User: Which surface of this M23 family metallopeptidase does the minibinder cover?

Target: MSAGGLGAFGPAAPDPASTRWSWPLSPKPDVLRIFDPPDKPWLSGHRGVDVGPASDGGKVTAPSDGMVTFAGVVVDRPVLTLDHGDGLKSSFEPVTSELKAGDVVRKGQVIGIVEPGHCGLSPCLHWGVRRGGDYLNPLSFVADLRPSILLPLS

Starting binder: GIKNIIKALKEIYELLKKKGLDDDFIKEFADWAEEFVEELEKKEASGDEESIEEDAEDVLAFFGIMILDQSPELEPDLRDIFREWRRSR

The two are predicted to dock like this:
């Protein structure tokens, strides 16, 4: 329901449920390894999802508006991170980028290229989403939670 | 080995102090690092040494990302620390 008269005098913050994030690869990738976070920050686990294949030259796109917080090598692989606001950040690896810390990006903008090495010769992307030090399942941000209008009403 | 991981963690701690990062952040890093070392020592004592180096790569990358989110200008210093650790392990 659109209540146009009440919204005319001040824009409300976008409804988070109505601003679903995009997949960072196109076309929609397969999930190759699921989110399996560690119980504690200092334990090993899978702090994101692995998605692929990385088609179209390995281009990675911003899943939501943001600002680059880091682009460079961490331990042994290139990492790109975005601050989406409201405490949410994404990380992408192994991803090289020409962007620098402070650069603003828009949802769907190409932000870097997936490098090989994570899934052997066929590049795949590790995508992590976090609020502070707590990792979240990235799939919950891209899920279509709206009912399909194509389904019969029974 | 655990000795080389401890050395890397101490060098990171000293870097954060030297560069004047937020005291609360430095304390959180130190607390996580101490717990991480304790976990690795448990694995070594139980004979599960195969996973120690893999765990270190995963957890050190996480620590690195958290630090660089705060202070991306530390990347060259962190890269040097991580490179030395990888060479020595």
């Amino acid at each position: 329901m659109s209540a146009g008269g009440l919204g005319a005098f001040g824009p409300a913050a976008p409804d988070p449920a109505s601003t679903r994030w995009s997949w960072p690869l196109s076309p929609k990738p397969d999930v190759l390894r699921i989110f399996d976070p560690p119980d504690k920050p200092w334990l090993s686990g899978h702090r994101g999802v692995d998605v692929g294949p990385a088609s179209d030259g390995g281009k990675v796109t911003a899943p939501s508006d943001g600002m680059v917080t880091f682009a460079g090598v961490v331990v042994d692989r290139p990492v790109l991170t975005l601050d989406h606001g409201d405490g949410l950040k994404s990380s992408f690896e192994p991803v090289t980028s020409e962007l620098k810390a402070g650069d603003v990006v828009r949802k769907g903008q190409v932000i870097g290229i997936v490098e090989p090495g994570h899934c052997g010769l066929s590049p795949c992307l590790h995508w992590g989403v976090r609020r502070g030090g707590d990792y979240l399942n990235p799939l919950s941000f891209v899920a279509d939670l709206r009912p399909s209008i194509l389904l019969p009403l029974s | 080995g655990i000795k080389n991981i401890i050395k890397a963690l101490k060098e990171i701690y000293e870097l954060l102090k030297k560069k004047g990062l937020d005291d609360d952040f430095i304390k959180e890093f130190a607390d996580w690092a101490e717990e991480f070392v304790e976990e690795l020592e448990k694995k070594e004592a139980s004979g599960d040494e195969e996973s120690i180096e893999e765990d270190a790569e995963d957890v050190l990358a996480f620590f690195g990302i958290m630090i660089l989110d705060q202070s991306p200008e530390l990347e060259p210093d962190l890269r040097d620390i991580f490179r030395e650790w990888r060479r020595s392990r």

Advisor: Binder helix 2 lies against the target's P41, W42 and L43 loop. Helices 3 and 4 cover the target's hydrophobic F70, V74 and V75, bordered by charged D76, K89 and R130. All structures and binding outcomes here are computed predictions, not measurements.

User: I need a design at least as good as the start. Does A61M qualify?

Advisor: Yes, it is predicted to surpass it and becomes the baseline. On helix 3, alanine only grazes target V74, V75 and R77. Methionine rests against all three, probably filling space alanine leaves open.

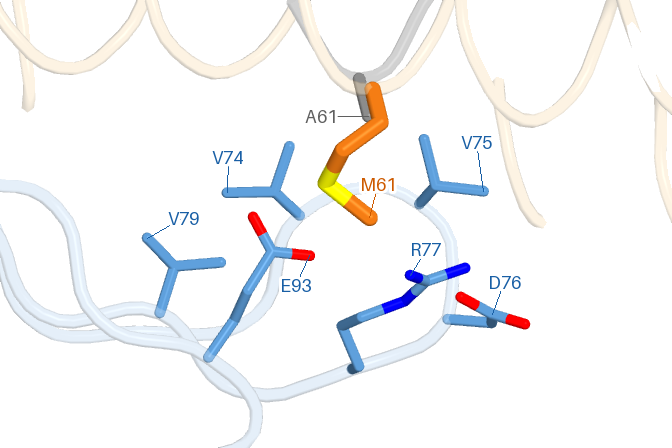
A61M near target V74, V75 and R77, with the old side chain gray, the new orange and target residues blue. These views use one predicted model apiece and draw its polar contacts as dashes; the discussion ignores those that don't recur across predictions.

User: Does D55E hurt binding?

Advisor: No, predicted binding is essentially unchanged, so the baseline stays. Either acid on helix 3 touches target S44.

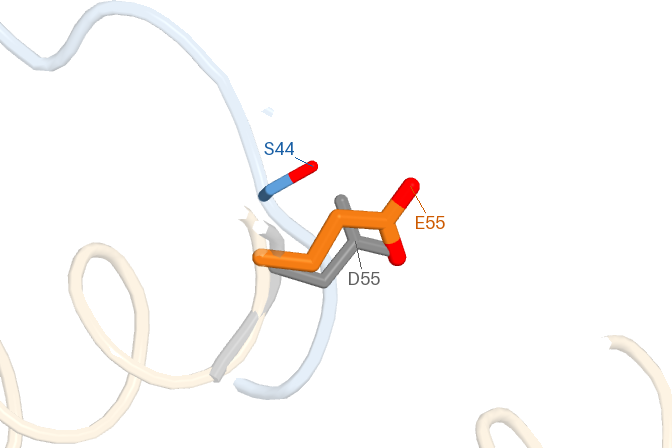
D55E beside target S44.

User: How do you rate E39Y+E57Y+F62Y+F63W?

Advisor: Beneficial, by prediction, and it becomes the baseline. On helix 3, Y57 removes a negative charge near target D76, hydrogen-bonds to that residue and touches V75. Binder Y62 keeps phenylalanine's contacts with target P41, R47 and Y135, while W63 finds no steady partner. On helix 2, Y39 reaches target W42 as well as L43. Binder D58 loses its salt bridge to target R47. Relieving repulsion may help, but no replacement is isolated here.

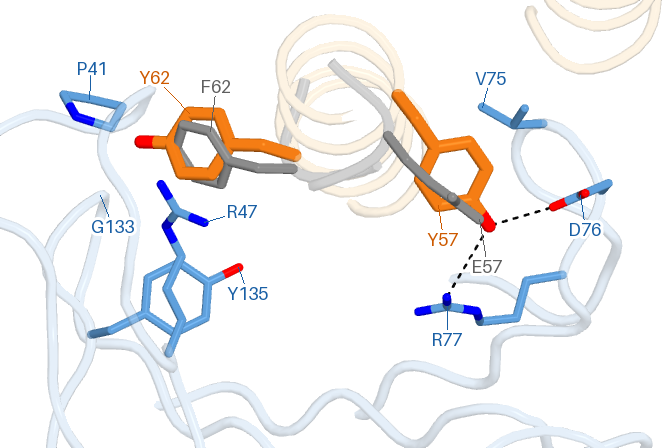
F62Y and E57Y with target P41, R47, V75, D76 and Y135.

User: Does D69S measure up to the baseline?

Advisor: Yes, it is a predicted match, though not carried forward. On helix 3, serine trades aspartate's salt bridges with target K89 and R130 for a hydrogen bond to R130, which may compensate.

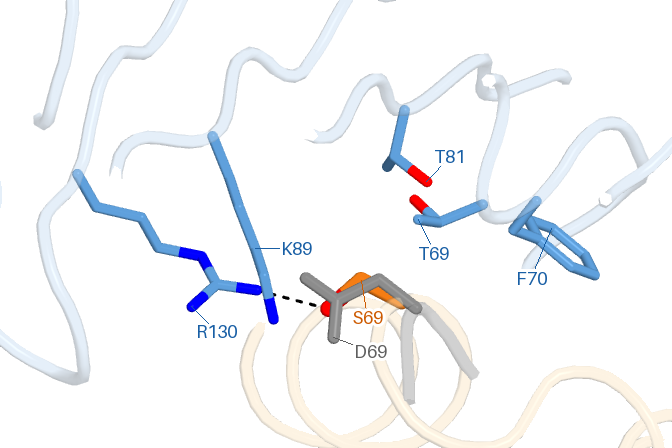
D69S among target T81, K89 and R130.

User: Is R86L damaging?

Advisor: No, modelled binding holds level, and the baseline stands. Both side chains reach from helix 4 to target V75 and D76, suggesting the positive charge is dispensable.

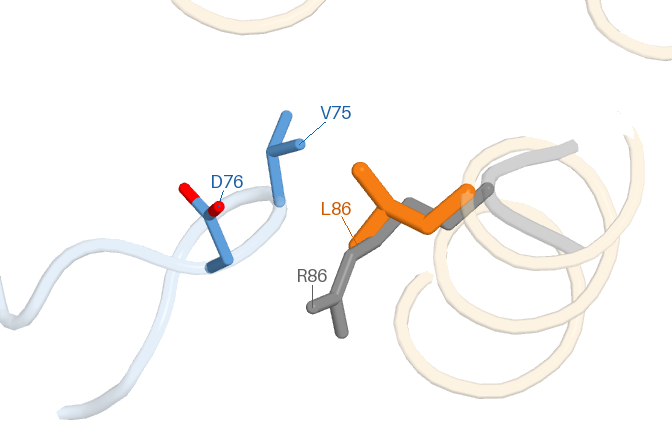
R86L beside target V75 and D76.

User: What is your rating of Y39L+L68R?

Advisor: Very harmful, the prediction says, so it is dropped. Binder L39 only brushes target W42 and L43, where tyrosine sits snugly. On helix 3, R68 keeps leucine's contact with target F70 and adds V74, bringing charge onto a hydrophobic patch. Either replacement could be responsible.

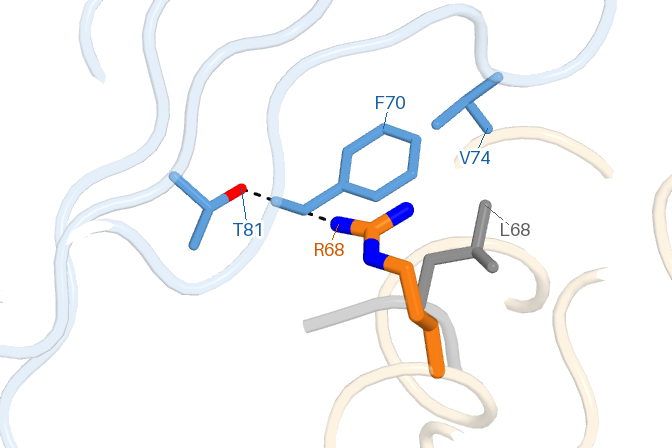
L68R with target F70, V74 and T81.

User: Does Y57E+G64Y clear the bar?

Advisor: No, it is predicted to fall far short. Binder E57 gains a salt bridge with target R77 but puts like charge beside D76 again. On helix 3, Y64 presses on target V74, which glycine hardly reaches, while binder I65 loses target V74 and V79, and M61 loses V75. The added ring may crowd its neighbours away.

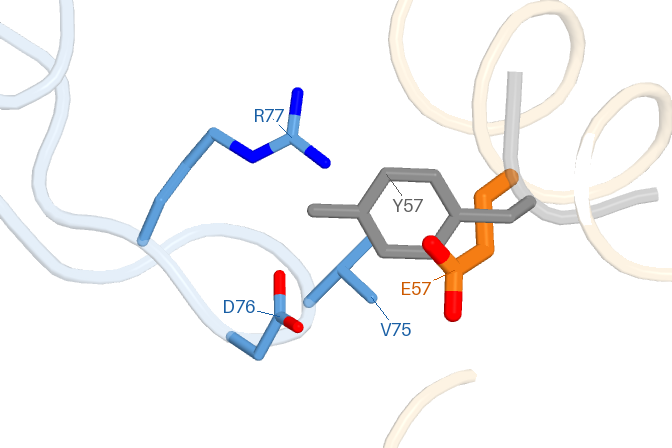
Y57E near target V75, D76 and R77.

User: Does E35K+M61T+Y62H+L68Y hurt?

Advisor: Yes, expected binding weakens, so the baseline stays. Binder T61 only skims the target valines that methionine covers, and H62 loses target P41 while hydrogen-bonding to Y135. Binder K35, on helix 2, still meets target W42, and Y68 adds target V74 to F70. Thinner hydrophobic contact is a plausible cause, but the replacements cannot be separated.

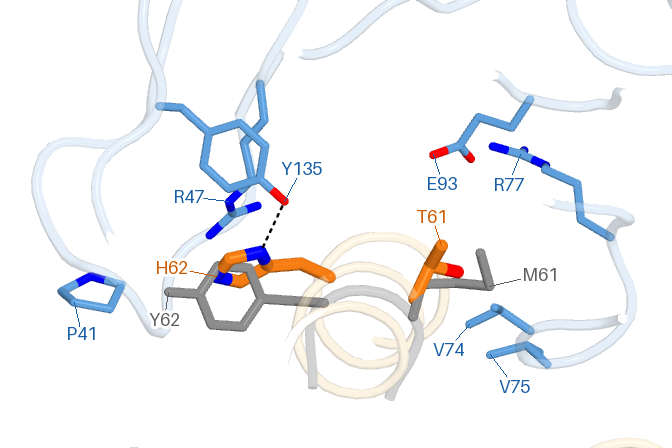
Y62H and M61T with target P41, V74, V75 and Y135.

User: Rate Y39E+M61L.

Advisor: Most likely neutral for predicted binding, and not kept. Binder E39 still lies against target W42 and L43. Binder L61 holds target V74 and R77 without V75, so another sizeable hydrophobic side chain seems to serve.

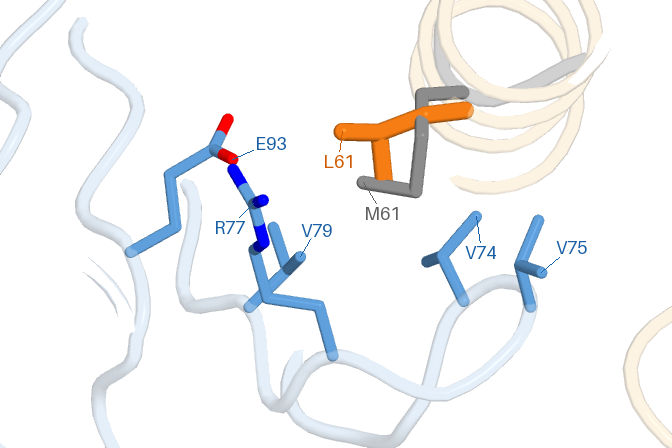
M61L near target V74, V75 and R77.

User: Is W32Q+R86L at least as good as the baseline?

Advisor: Yes, it is predicted to be better and becomes the baseline. On helix 2, Q32 keeps target P41 but releases W42, while binder L86 keeps target V75 but leaves D76. Binder E35 and V59 gain target K40 and P41, respectively. Since R86L alone is neutral, W32Q appears to matter, alone or in combination. A smaller side chain may let the helices settle against the loop.

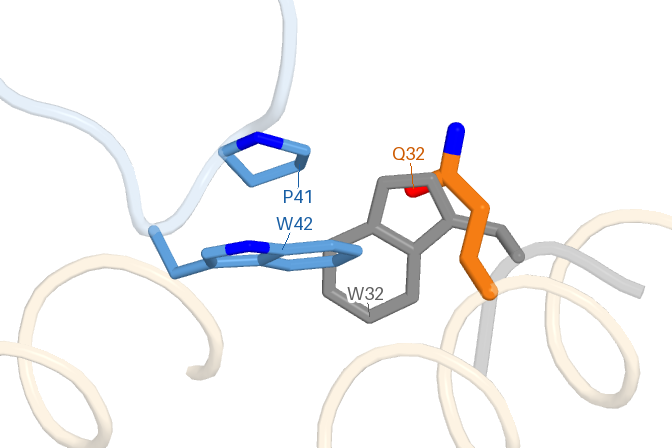
W32Q beside target P41 and W42.

User: Does E35W cost anything?

Advisor: No, computed binding is about the same, and the baseline stays. Tryptophan keeps target W42 but gives up glutamate's salt bridge with K40. Binder Y39 and V59 lose target W42 as Q32 gains it, so the shifts may roughly cancel.

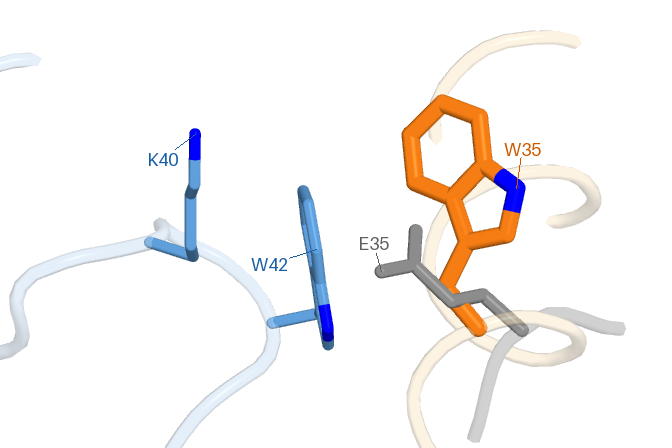
E35W with target K40 and W42.

User: How does L86Q rate?

Advisor: Neutral in the prediction, so leucine stays. Glutamine also touches target V75, suggesting this contact tolerates a polar side chain.

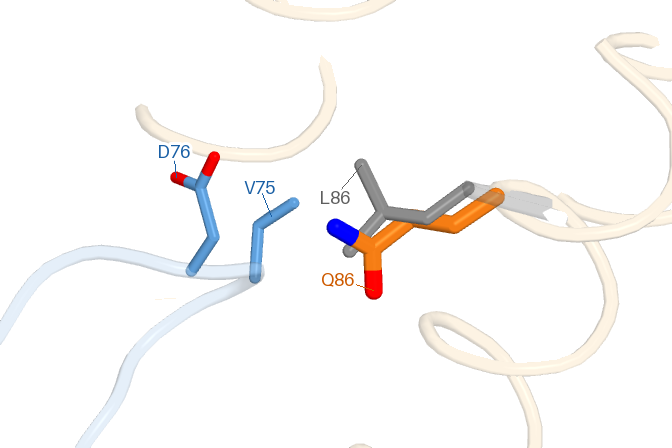
L86Q beside target V75 and D76.

User: Does F36W+M66F reach the baseline?

Advisor: No, it is expected to fall short. On helix 2, W36 meets target W42 as phenylalanine does. On helix 3, F66 keeps target R130 but exchanges Y135 for G133. Binder E35 and V59 lose target K40 and P41, so extra bulk at either position may disturb the fit.

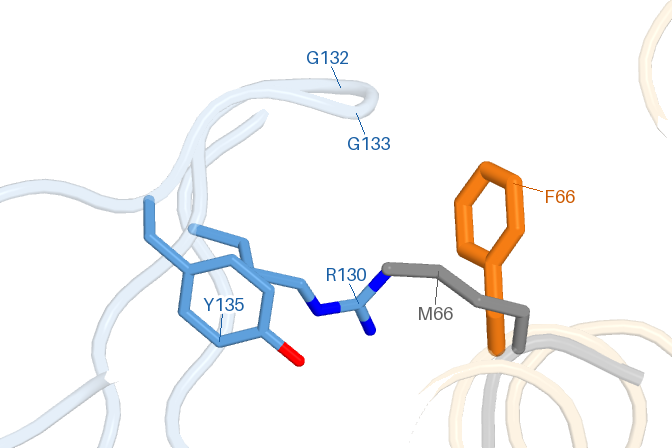
M66F among target R130, G133 and Y135.

User: Does L86Y weaken binding?

Advisor: No, predicted binding is essentially unchanged, and leucine remains. Tyrosine keeps target V75 and adds a hydrogen bond to D76. The contacts do not explain why that brings no gain.

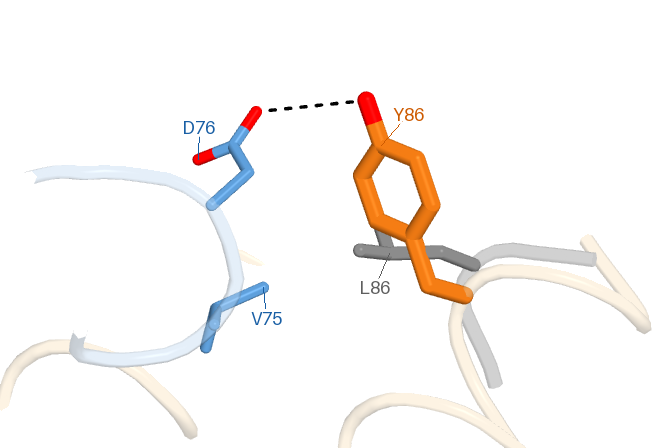
L86Y with target V75 and D76.

User: How would you rate Q32H+Y62E+L68D+L86N?

Advisor: Strongly harmful, as modelled, so it is discarded. Binder E62 loses target P41 despite hydrogen-bonding to Y135, and D68 sets a charge against target F70. Binder H32 adds target W42, and N86 keeps target V75. The acids are plausible culprits, since shedding water from a charge is costly, but neither is isolated.

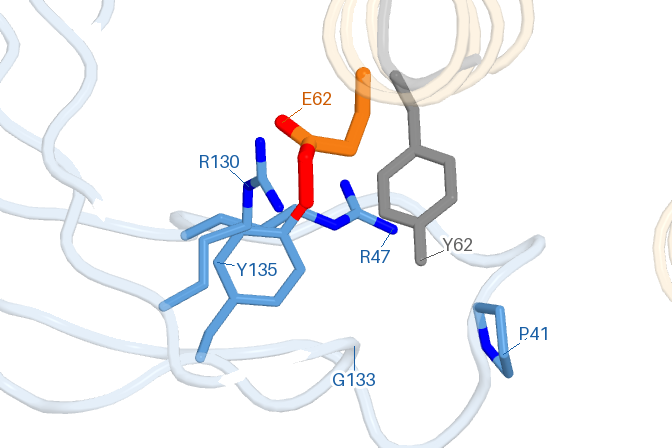
Y62E near target P41, R47 and Y135.

User: Which design is best overall?

Advisor: The one carrying W32Q+E39Y+E57Y+A61M+F62Y+F63W+R86L. It is predicted to bind far better than the start, with a confidently modelled interface.

Final binder: GIKNIIKALKEIYELLKKKGLDDDFIKEFADQAEEFVEYLEKKEASGDEESIEEDAYDVLMYWGIMILDQSPELEPDLRDIFREWLRSR

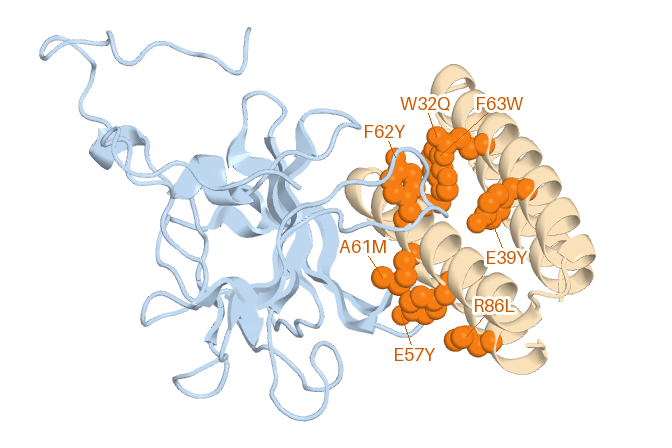
The final complex, with the target pale blue, the binder pale orange and side chains differing from the start as orange spheres.

User: What does this target want from a binder?

Advisor: The predictions favor a sizeable hydrophobic side chain at binder position 61 against target V74, V75 and R77, the clearest single gain. Less directly, they favor tyrosine at 57 beside target D76, an aromatic ring at 62 reaching target P41, and leucine at 68 on target F70. Binder F36, I65, M66 and F82 complete the hydrophobic face, and glutamine seems preferable to tryptophan at 32.

Position 69 accepts aspartate or serine facing target R130, and 35 and 86 are tolerant. Designs with acids at 57 or 62, charge at 68, a short side chain at 61, leucine at 39, or added bulk at 36, 64 or 66 fare worse, though most of those warnings rest on combined replacements.